# A nanobody against ribosomal protein L9

Target, 50S ribosomal protein L9 from Anaerolineae (possibly a single domain): MRGIRVTKESRKIDVVLVAARYTSKGDRVRVAKGYVRRGPIWGDLMLLPRKDLVERLKSGERIVVGEHAEVPGSFHTVAKVRLDEGRGGEKLVADGKDGVGDELGLPLY

Starting nanobody: QVQLVESGGGLVQPGGSLRLSCVASGFTDDDYITNWFRQAPGKEREFVAGVDSDLDVTYYADSVKGRFTVSRDDAKNTVYLQMNSLKPEDTGVYYCKRKDYDTDEFLWGQGTQVTVSS

The predicted pose of the binder on its target:
Amino acid sequence: MRGIRVTKESRKIDVVLVAARYTSKGDRVRVAKGYVRRGPIWGDLMLLPRKDLVERLKSGERIVVGEHAEVPGSFHTVAKVRLDEGRGGEKLVADGKDGVGDELGLPLY
Amino acid sequence: QVQLVESGGGLVQPGGSLRLSCVASGFTDDDYITNWFRQAPGKEREFVAGVDSDLDVTYYADSVKGRFTVSRDDAKNTVYLQMNSLKPEDTGVYYCKRKDYDTDEFLWGQGTQVTVSS
């Protein structure tokens, strides 16, 4: 259902990621699936390439790893996403995770 | 009414240092993301560095890593950008940027000029 309203608990969250695919080496997120907030509502499920996620974080958007709740369009926030420094550049990491490359802890799809 | 005011810019020799300040007022949210951007004449604004106060993490563009440091003093509603080992290519107008979650809009300060010239 398009246009589900953003809850009070989620009003500071701009992007919710629910699944990801990694590169063949497994060290970088290639693309994630998620929802982007459009004002007071969530947009439809969309694909978010790694470059877009990095640009959104650097633009000041808040990205979280989330799980679908029982109510359609509701999410349980699992972790906030950050950029960490790595030898090969920036890493996309869910808070509480660490690794040599990107690590979001998301289900593969 | 929300406001961001940058200060601390100036003219400095290559290798020198400056500290920029971004003072925030009127925001109702205690947690924030504040980013520094810069714009050279004839170029687009580019990301420099930022801080997420909730995660307590900082981010840097590759071109400034190891030379620039973001810090903050929440008692003063201020985010700082310490710029060391300045190069001519760091010249530009520096802006801080923060989202106002009440209006769902990003706010930019007016900018402070940094000029690195021999």

The site was rich in positive charge, with target R11, K12, R37 and R62 in loops and K80 and R82 on a strand. Beside them, a helix ended in target K58 and S59 and turned into a loop at G60.

All structures and binding outcomes here came from structure prediction, and none was measured. Residues are numbered sequentially along each chain, without an antibody numbering scheme. Mutations were always in the nanobody, and each candidate was built on and compared with the working design, the best so far.

## The helix end and its surroundings

The first candidate combined Y32→W and N35→P in CDR1, D54→E in CDR2 and D104→P in CDR3. Y32 had grazed target R62, N35 had hydrogen-bonded to the target K58 backbone, and D54 had paired with target K80. D104 had formed a salt bridge with target R37 but lay near the target's acidic D14.

Predicted affinity rose, and this became the working design. P35 packed on target G60, P104 lay against target R37 and G39, E54 kept the salt bridge, and W32 made no lasting contact. Nanobody F37 and K97 gained contacts with target S59, and nanobody D52 with target K80. Closer packing and relief of the repulsion near D14 may both have helped, though no mutation was isolated.

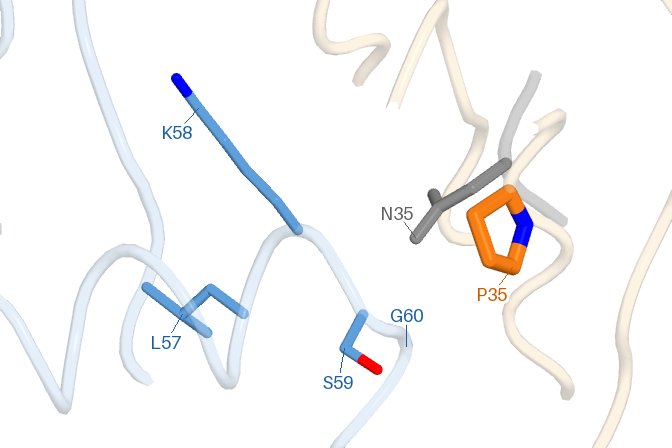
N35→P beside target L57 through G60, with the old side chain gray, the new one orange and target residues blue. Only one of the repeated predictions is pictured each time, with dashes for its possible hydrogen bonds; the discussion ignores those that don't recur across predictions.

## The basic loop and K80

Next came D31→Y, P35→S, E54→D and P104→T. D31 had bridged target K12 and R62, E54 had paired with target K80, and the prolines had rested on target G60, R37 and G39. The calculation strongly disfavored this candidate and could not place it reliably. Losing an acid between two basic residues was one plausible cause.

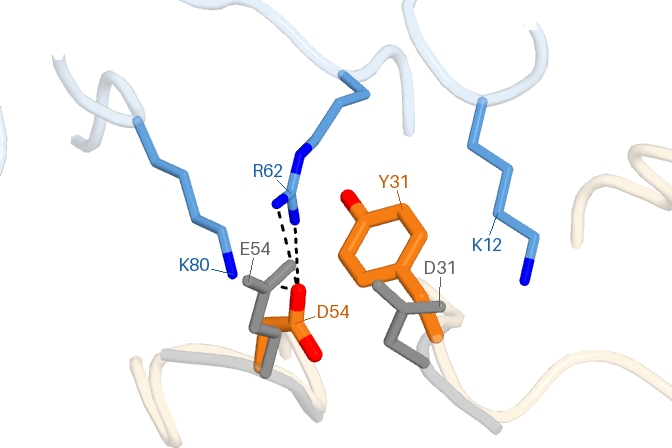
D31→Y and E54→D with target K12, R62 and K80.

D30→S, D31→N, Y101→N and F106→L changed two CDR1 acids near target K12 and two CDR3 rings. Y101 had packed on target R11 and K12, and F106 on target G60 and E61. A much weaker binder was expected, with no trustworthy binding mode. Charge and aromatic surface had gone together, so either could have been responsible.

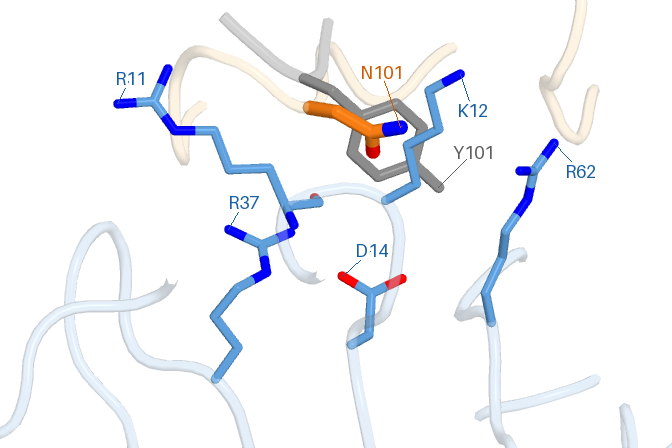
Y101→N with target R11, K12, D14, R37 and R62.

E54→D and D102→E adjusted the lengths of the acids paired with target K80 and R11, respectively. This candidate came out ahead in the prediction and became the working design. Both salt bridges survived, and D54 also packed on K80. Nanobody D31 switched from target K12 to K80, while nanobody D52 switched from K80 to target R62. The new lengths may have let the charges pair more comfortably. E54→D had also appeared in the second candidate, whose setback therefore probably lay with its other mutations.

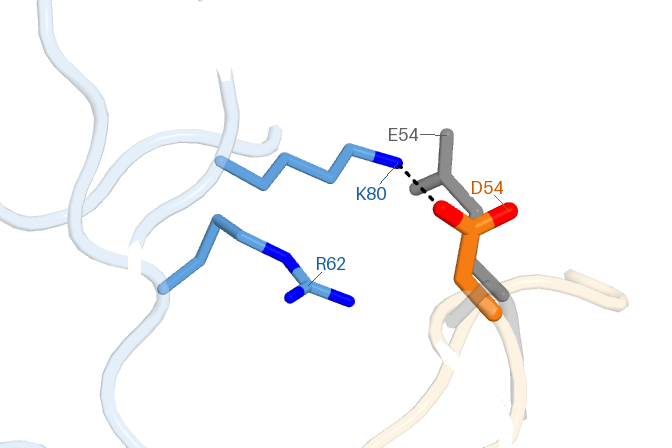
E54→D with target R62 and K80.

## CDR1 across K12 and G60

D29→F, I33→Y, E102→D and P104→D were tried together. D29 had formed salt bridges with target R11 and K12, E102 with R11, and I33 had packed on target G60 and R62. P104 had lain on target R37 and G39.

Predicted affinity fell sharply. F29 and D102 had no stable partners, and Y33 kept only G60. D104 paired with R37 and hydrogen-bonded to the G39 backbone, but again sat near target D14. The loss of several salt bridges, including those from nanobody D31 to target K80 and D52 to R62, probably outweighed the gains.

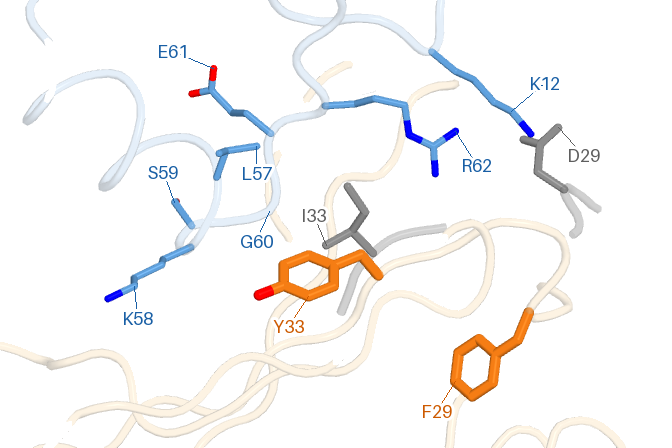
I33→Y and D29→F with target K12 and L57 through R62.

D29→W and K97→F put rings in place of the acid facing target R11 and K12 and the CDR3 lysine hydrogen-bonded to target S59. The pair was computed to be highly unfavorable, and its position on the target was uncertain. Neither ring could be expected to reproduce those polar interactions.

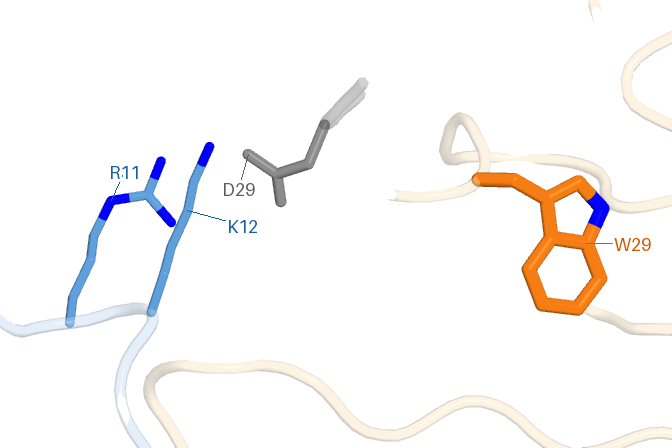
D29→W, overlaid on the working design's pose, with target R11 and K12.

I33→F and P35→N changed the two residues resting on target G60. The candidate came out far behind in the prediction. F33 spread over target K58, S59 and G60 but left R62, and N35 regained its backbone hydrogen bond. Despite new contacts elsewhere, nanobody D29 lost both target R11 and K12, suggesting that CDR1 had shifted.

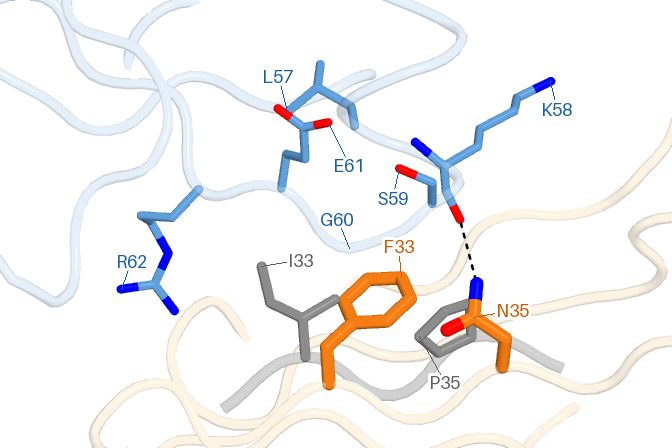
I33→F and P35→N with target L57 through R62.

## The CDR3 rings and the G60 turn

Y101→G and F106→M followed. Y101 had packed on target K12 and hydrogen-bonded to its backbone, while F106 had covered target G60 and E61. Computed affinity dropped steeply. G101 only brushed target R11, M106 found no consistent contact, and nanobody F37 came off target S59. The rings had probably supplied broad surfaces that glycine and a flexible methionine could not.

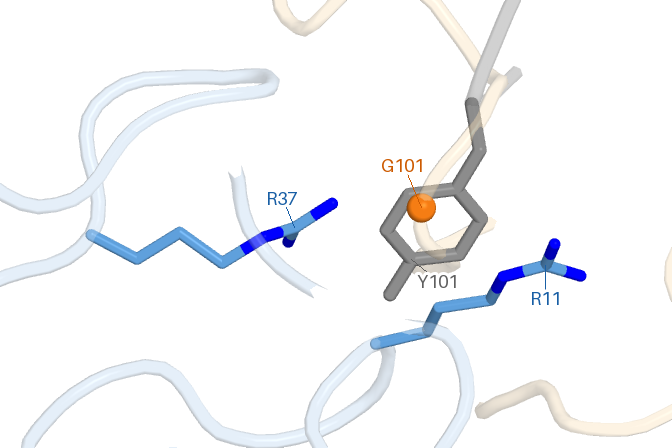
Y101→G with target R11 and R37, the earlier binder overlaid on the new pose.

P35→H and F106→Y enlarged two side chains that had lain against target G60. The calculation heavily disfavored them and settled on no dependable arrangement. Glycine allows a close approach, so the spot may have had little room for added bulk or polar groups.

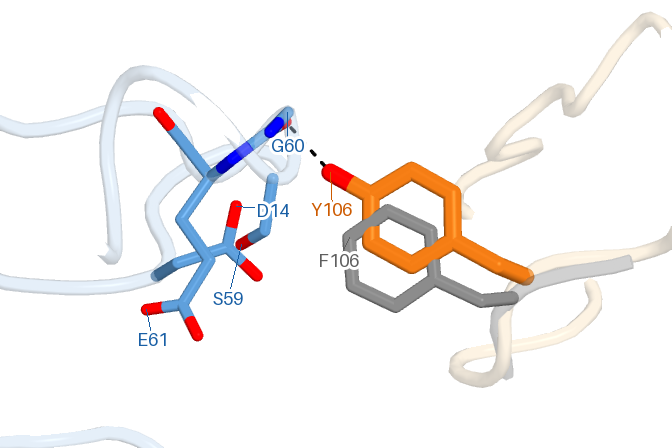
F106→Y with target D14, S59, G60 and E61.

## CDR1 and R62

D29→H, D31→W, I33→Q and F106→Y altered the acids paired with target R11, K12, R62 and K80, along with two hydrophobic contacts on target G60. This candidate was expected to bind far more weakly, and could not be positioned with confidence. Removing two negative charges from so basic a site was a likely contributor.

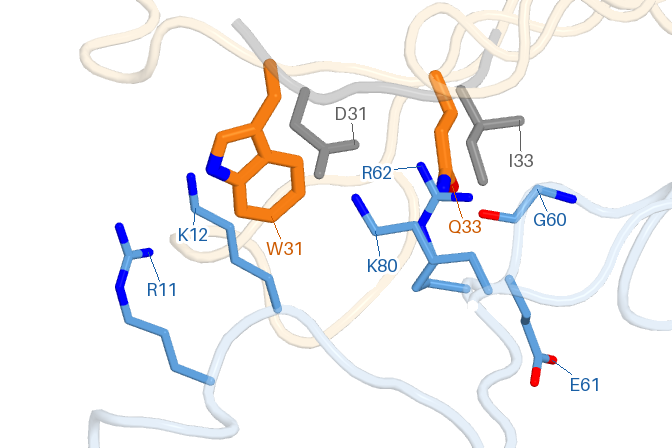
I33→Q and D31→W, overlaid on the working design's pose, with target R11, K12, G60, E61, R62 and K80.

W32→Y and I33→R replaced a tryptophan with no regular partner and the isoleucine on target G60 and R62. Predicted affinity fell a long way. Y32 skimmed R62, while R33 packed along target G60 to R62 and hydrogen-bonded to the backbones of target L57 and E61. However, nanobody D31 traded target K80 for K12, and nanobody D52 lost R62. A positive charge beside R62 may have disturbed the salt bridges around it.

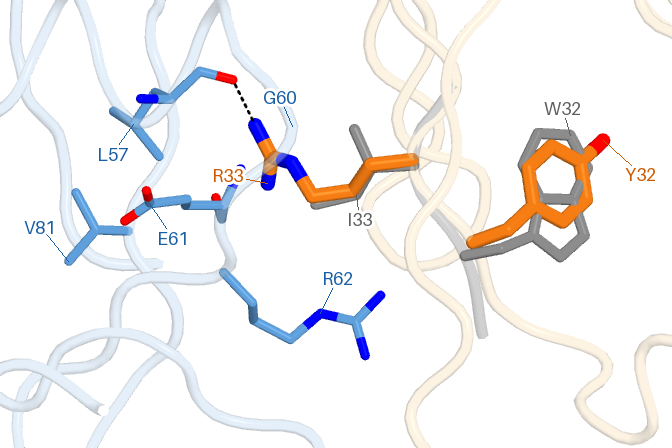
I33→R and W32→Y with target L57, G60, E61, R62 and V81.

## The K12 backbone and the strand

D31→N, P35→N, Y59→R and Y101→F touched all three CDRs. The old residues had contacted target R62 and K80, G60, L83, and K12, respectively. The set was computed to be very unfavorable and yielded no credible docking, so contacts could not identify the cause.

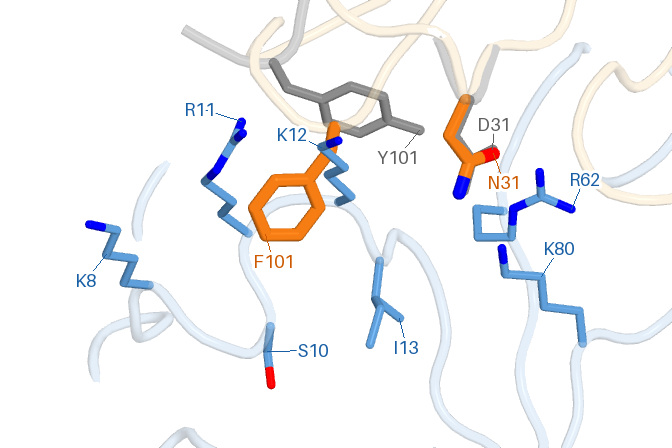
Y101→F and D31→N, overlaid on the working design's pose, with target K8, S10 through I13, R62 and K80.

D31→S and Y101→R replaced the acid between target R62 and K80 and the ring on target K12. The candidate finished well behind in the prediction, its orientation unresolved. Both mutations made the nanobody more positive, which probably suited this surface poorly.

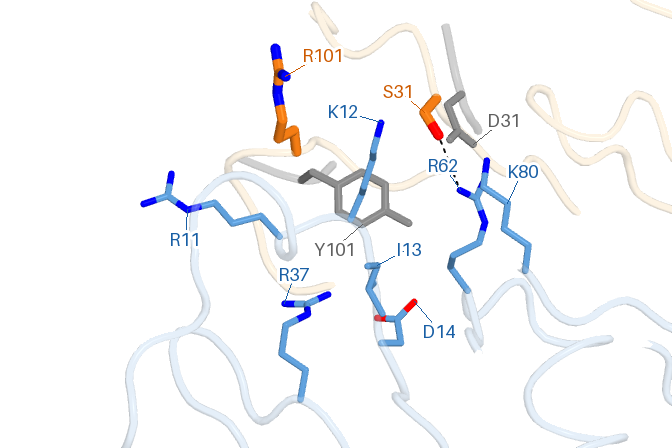
Y101→R and D31→S with target R11 through D14, R37, R62 and K80.

P35→V, D54→S, L55→A and Y101→S changed residues on target G60, K80 and K12, with L55 also having reached target D95. A far weaker binder was expected. S54 and A55 no longer held the target, V35 met the helix end only lightly, and S101 packed on K12 without the backbone hydrogen bond. Nanobody D29 also lost target R11. The smaller side chains probably left too little contact.

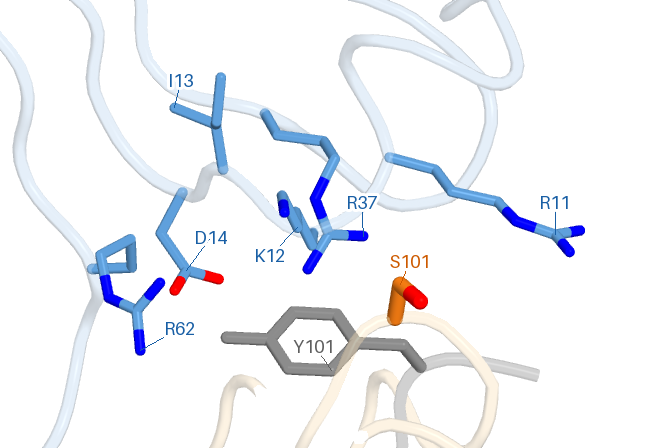
Y101→S with target R11 through D14, R37 and R62.

## The arginines and the helix end

D29→N and D52→Y neutralized the acid facing target R11 and K12 and the one facing target R62. Predicted affinity fell markedly, and no convincing complex emerged. Asparagine preserves aspartate's approximate shape, so lost charge or the bulk of Y52 seemed the likeliest explanation.

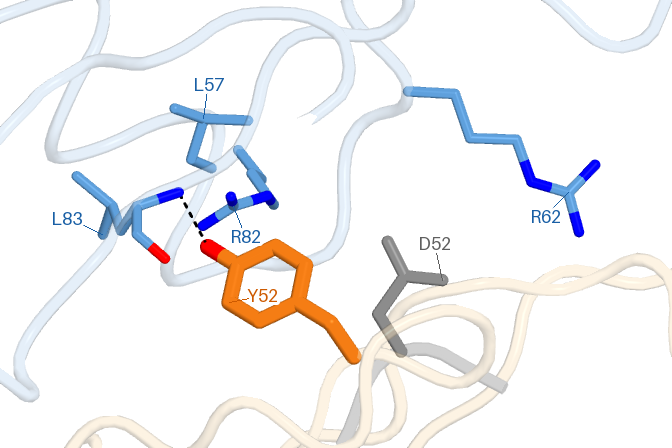
D52→Y with target L57, R62, R82 and L83.

I33→F, Y59→M, K97→R and F106→Y changed three residues along target S59 to R62, plus the tyrosine on target L83. The calculation strongly disfavored the combination and left its placement in doubt. Three larger side chains may have crowded the turn.

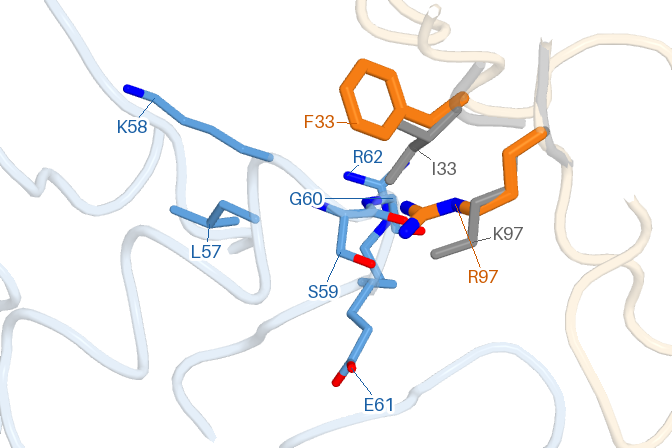
I33→F and K97→R, overlaid on the working design's pose, with target L57 through R62.

## What the target favored

The fourth candidate was the best overall, carrying Y32→W, N35→P, D102→E and D104→P, with D54 restored. It was predicted to bind far better than the start, with moderate confidence in the interface.

Final nanobody: QVQLVESGGGLVQPGGSLRLSCVASGFTDDDWITPWFRQAPGKEREFVAGVDSDLDVTYYADSVKGRFTVSRDDAKNTVYLQMNSLKPEDTGVYYCKRKDYETPEFLWGQGTQVTVSS

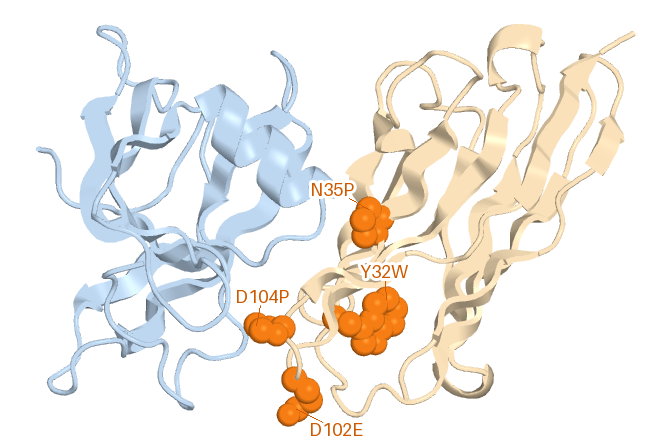
The final complex, with the target pale blue, the nanobody pale orange and side chains that differ from the start as orange spheres.

Because mutations always came in groups, preferences at single positions remained inferences. The predictions favored acids facing the basic residues: nanobody D29 and E102 at the target's R11 and K12 loop, and D31, D52 and D54 around target R62 and K80.

Over target G60, they favored compact nonpolar side chains, nanobody I33 and P35, alongside the ring of F106, with K97 hydrogen-bonding to target S59. At the edges, they favored nanobody Y101 on target K12, P104 on target R37 and G39, and the packing of L55 and Y59 on target K80 and L83.

The changes to avoid, according to the calculations, were neutralizing the paired acids, adding positive charge near target K12 or R62, shrinking the CDR3 rings, and crowding the G60 turn.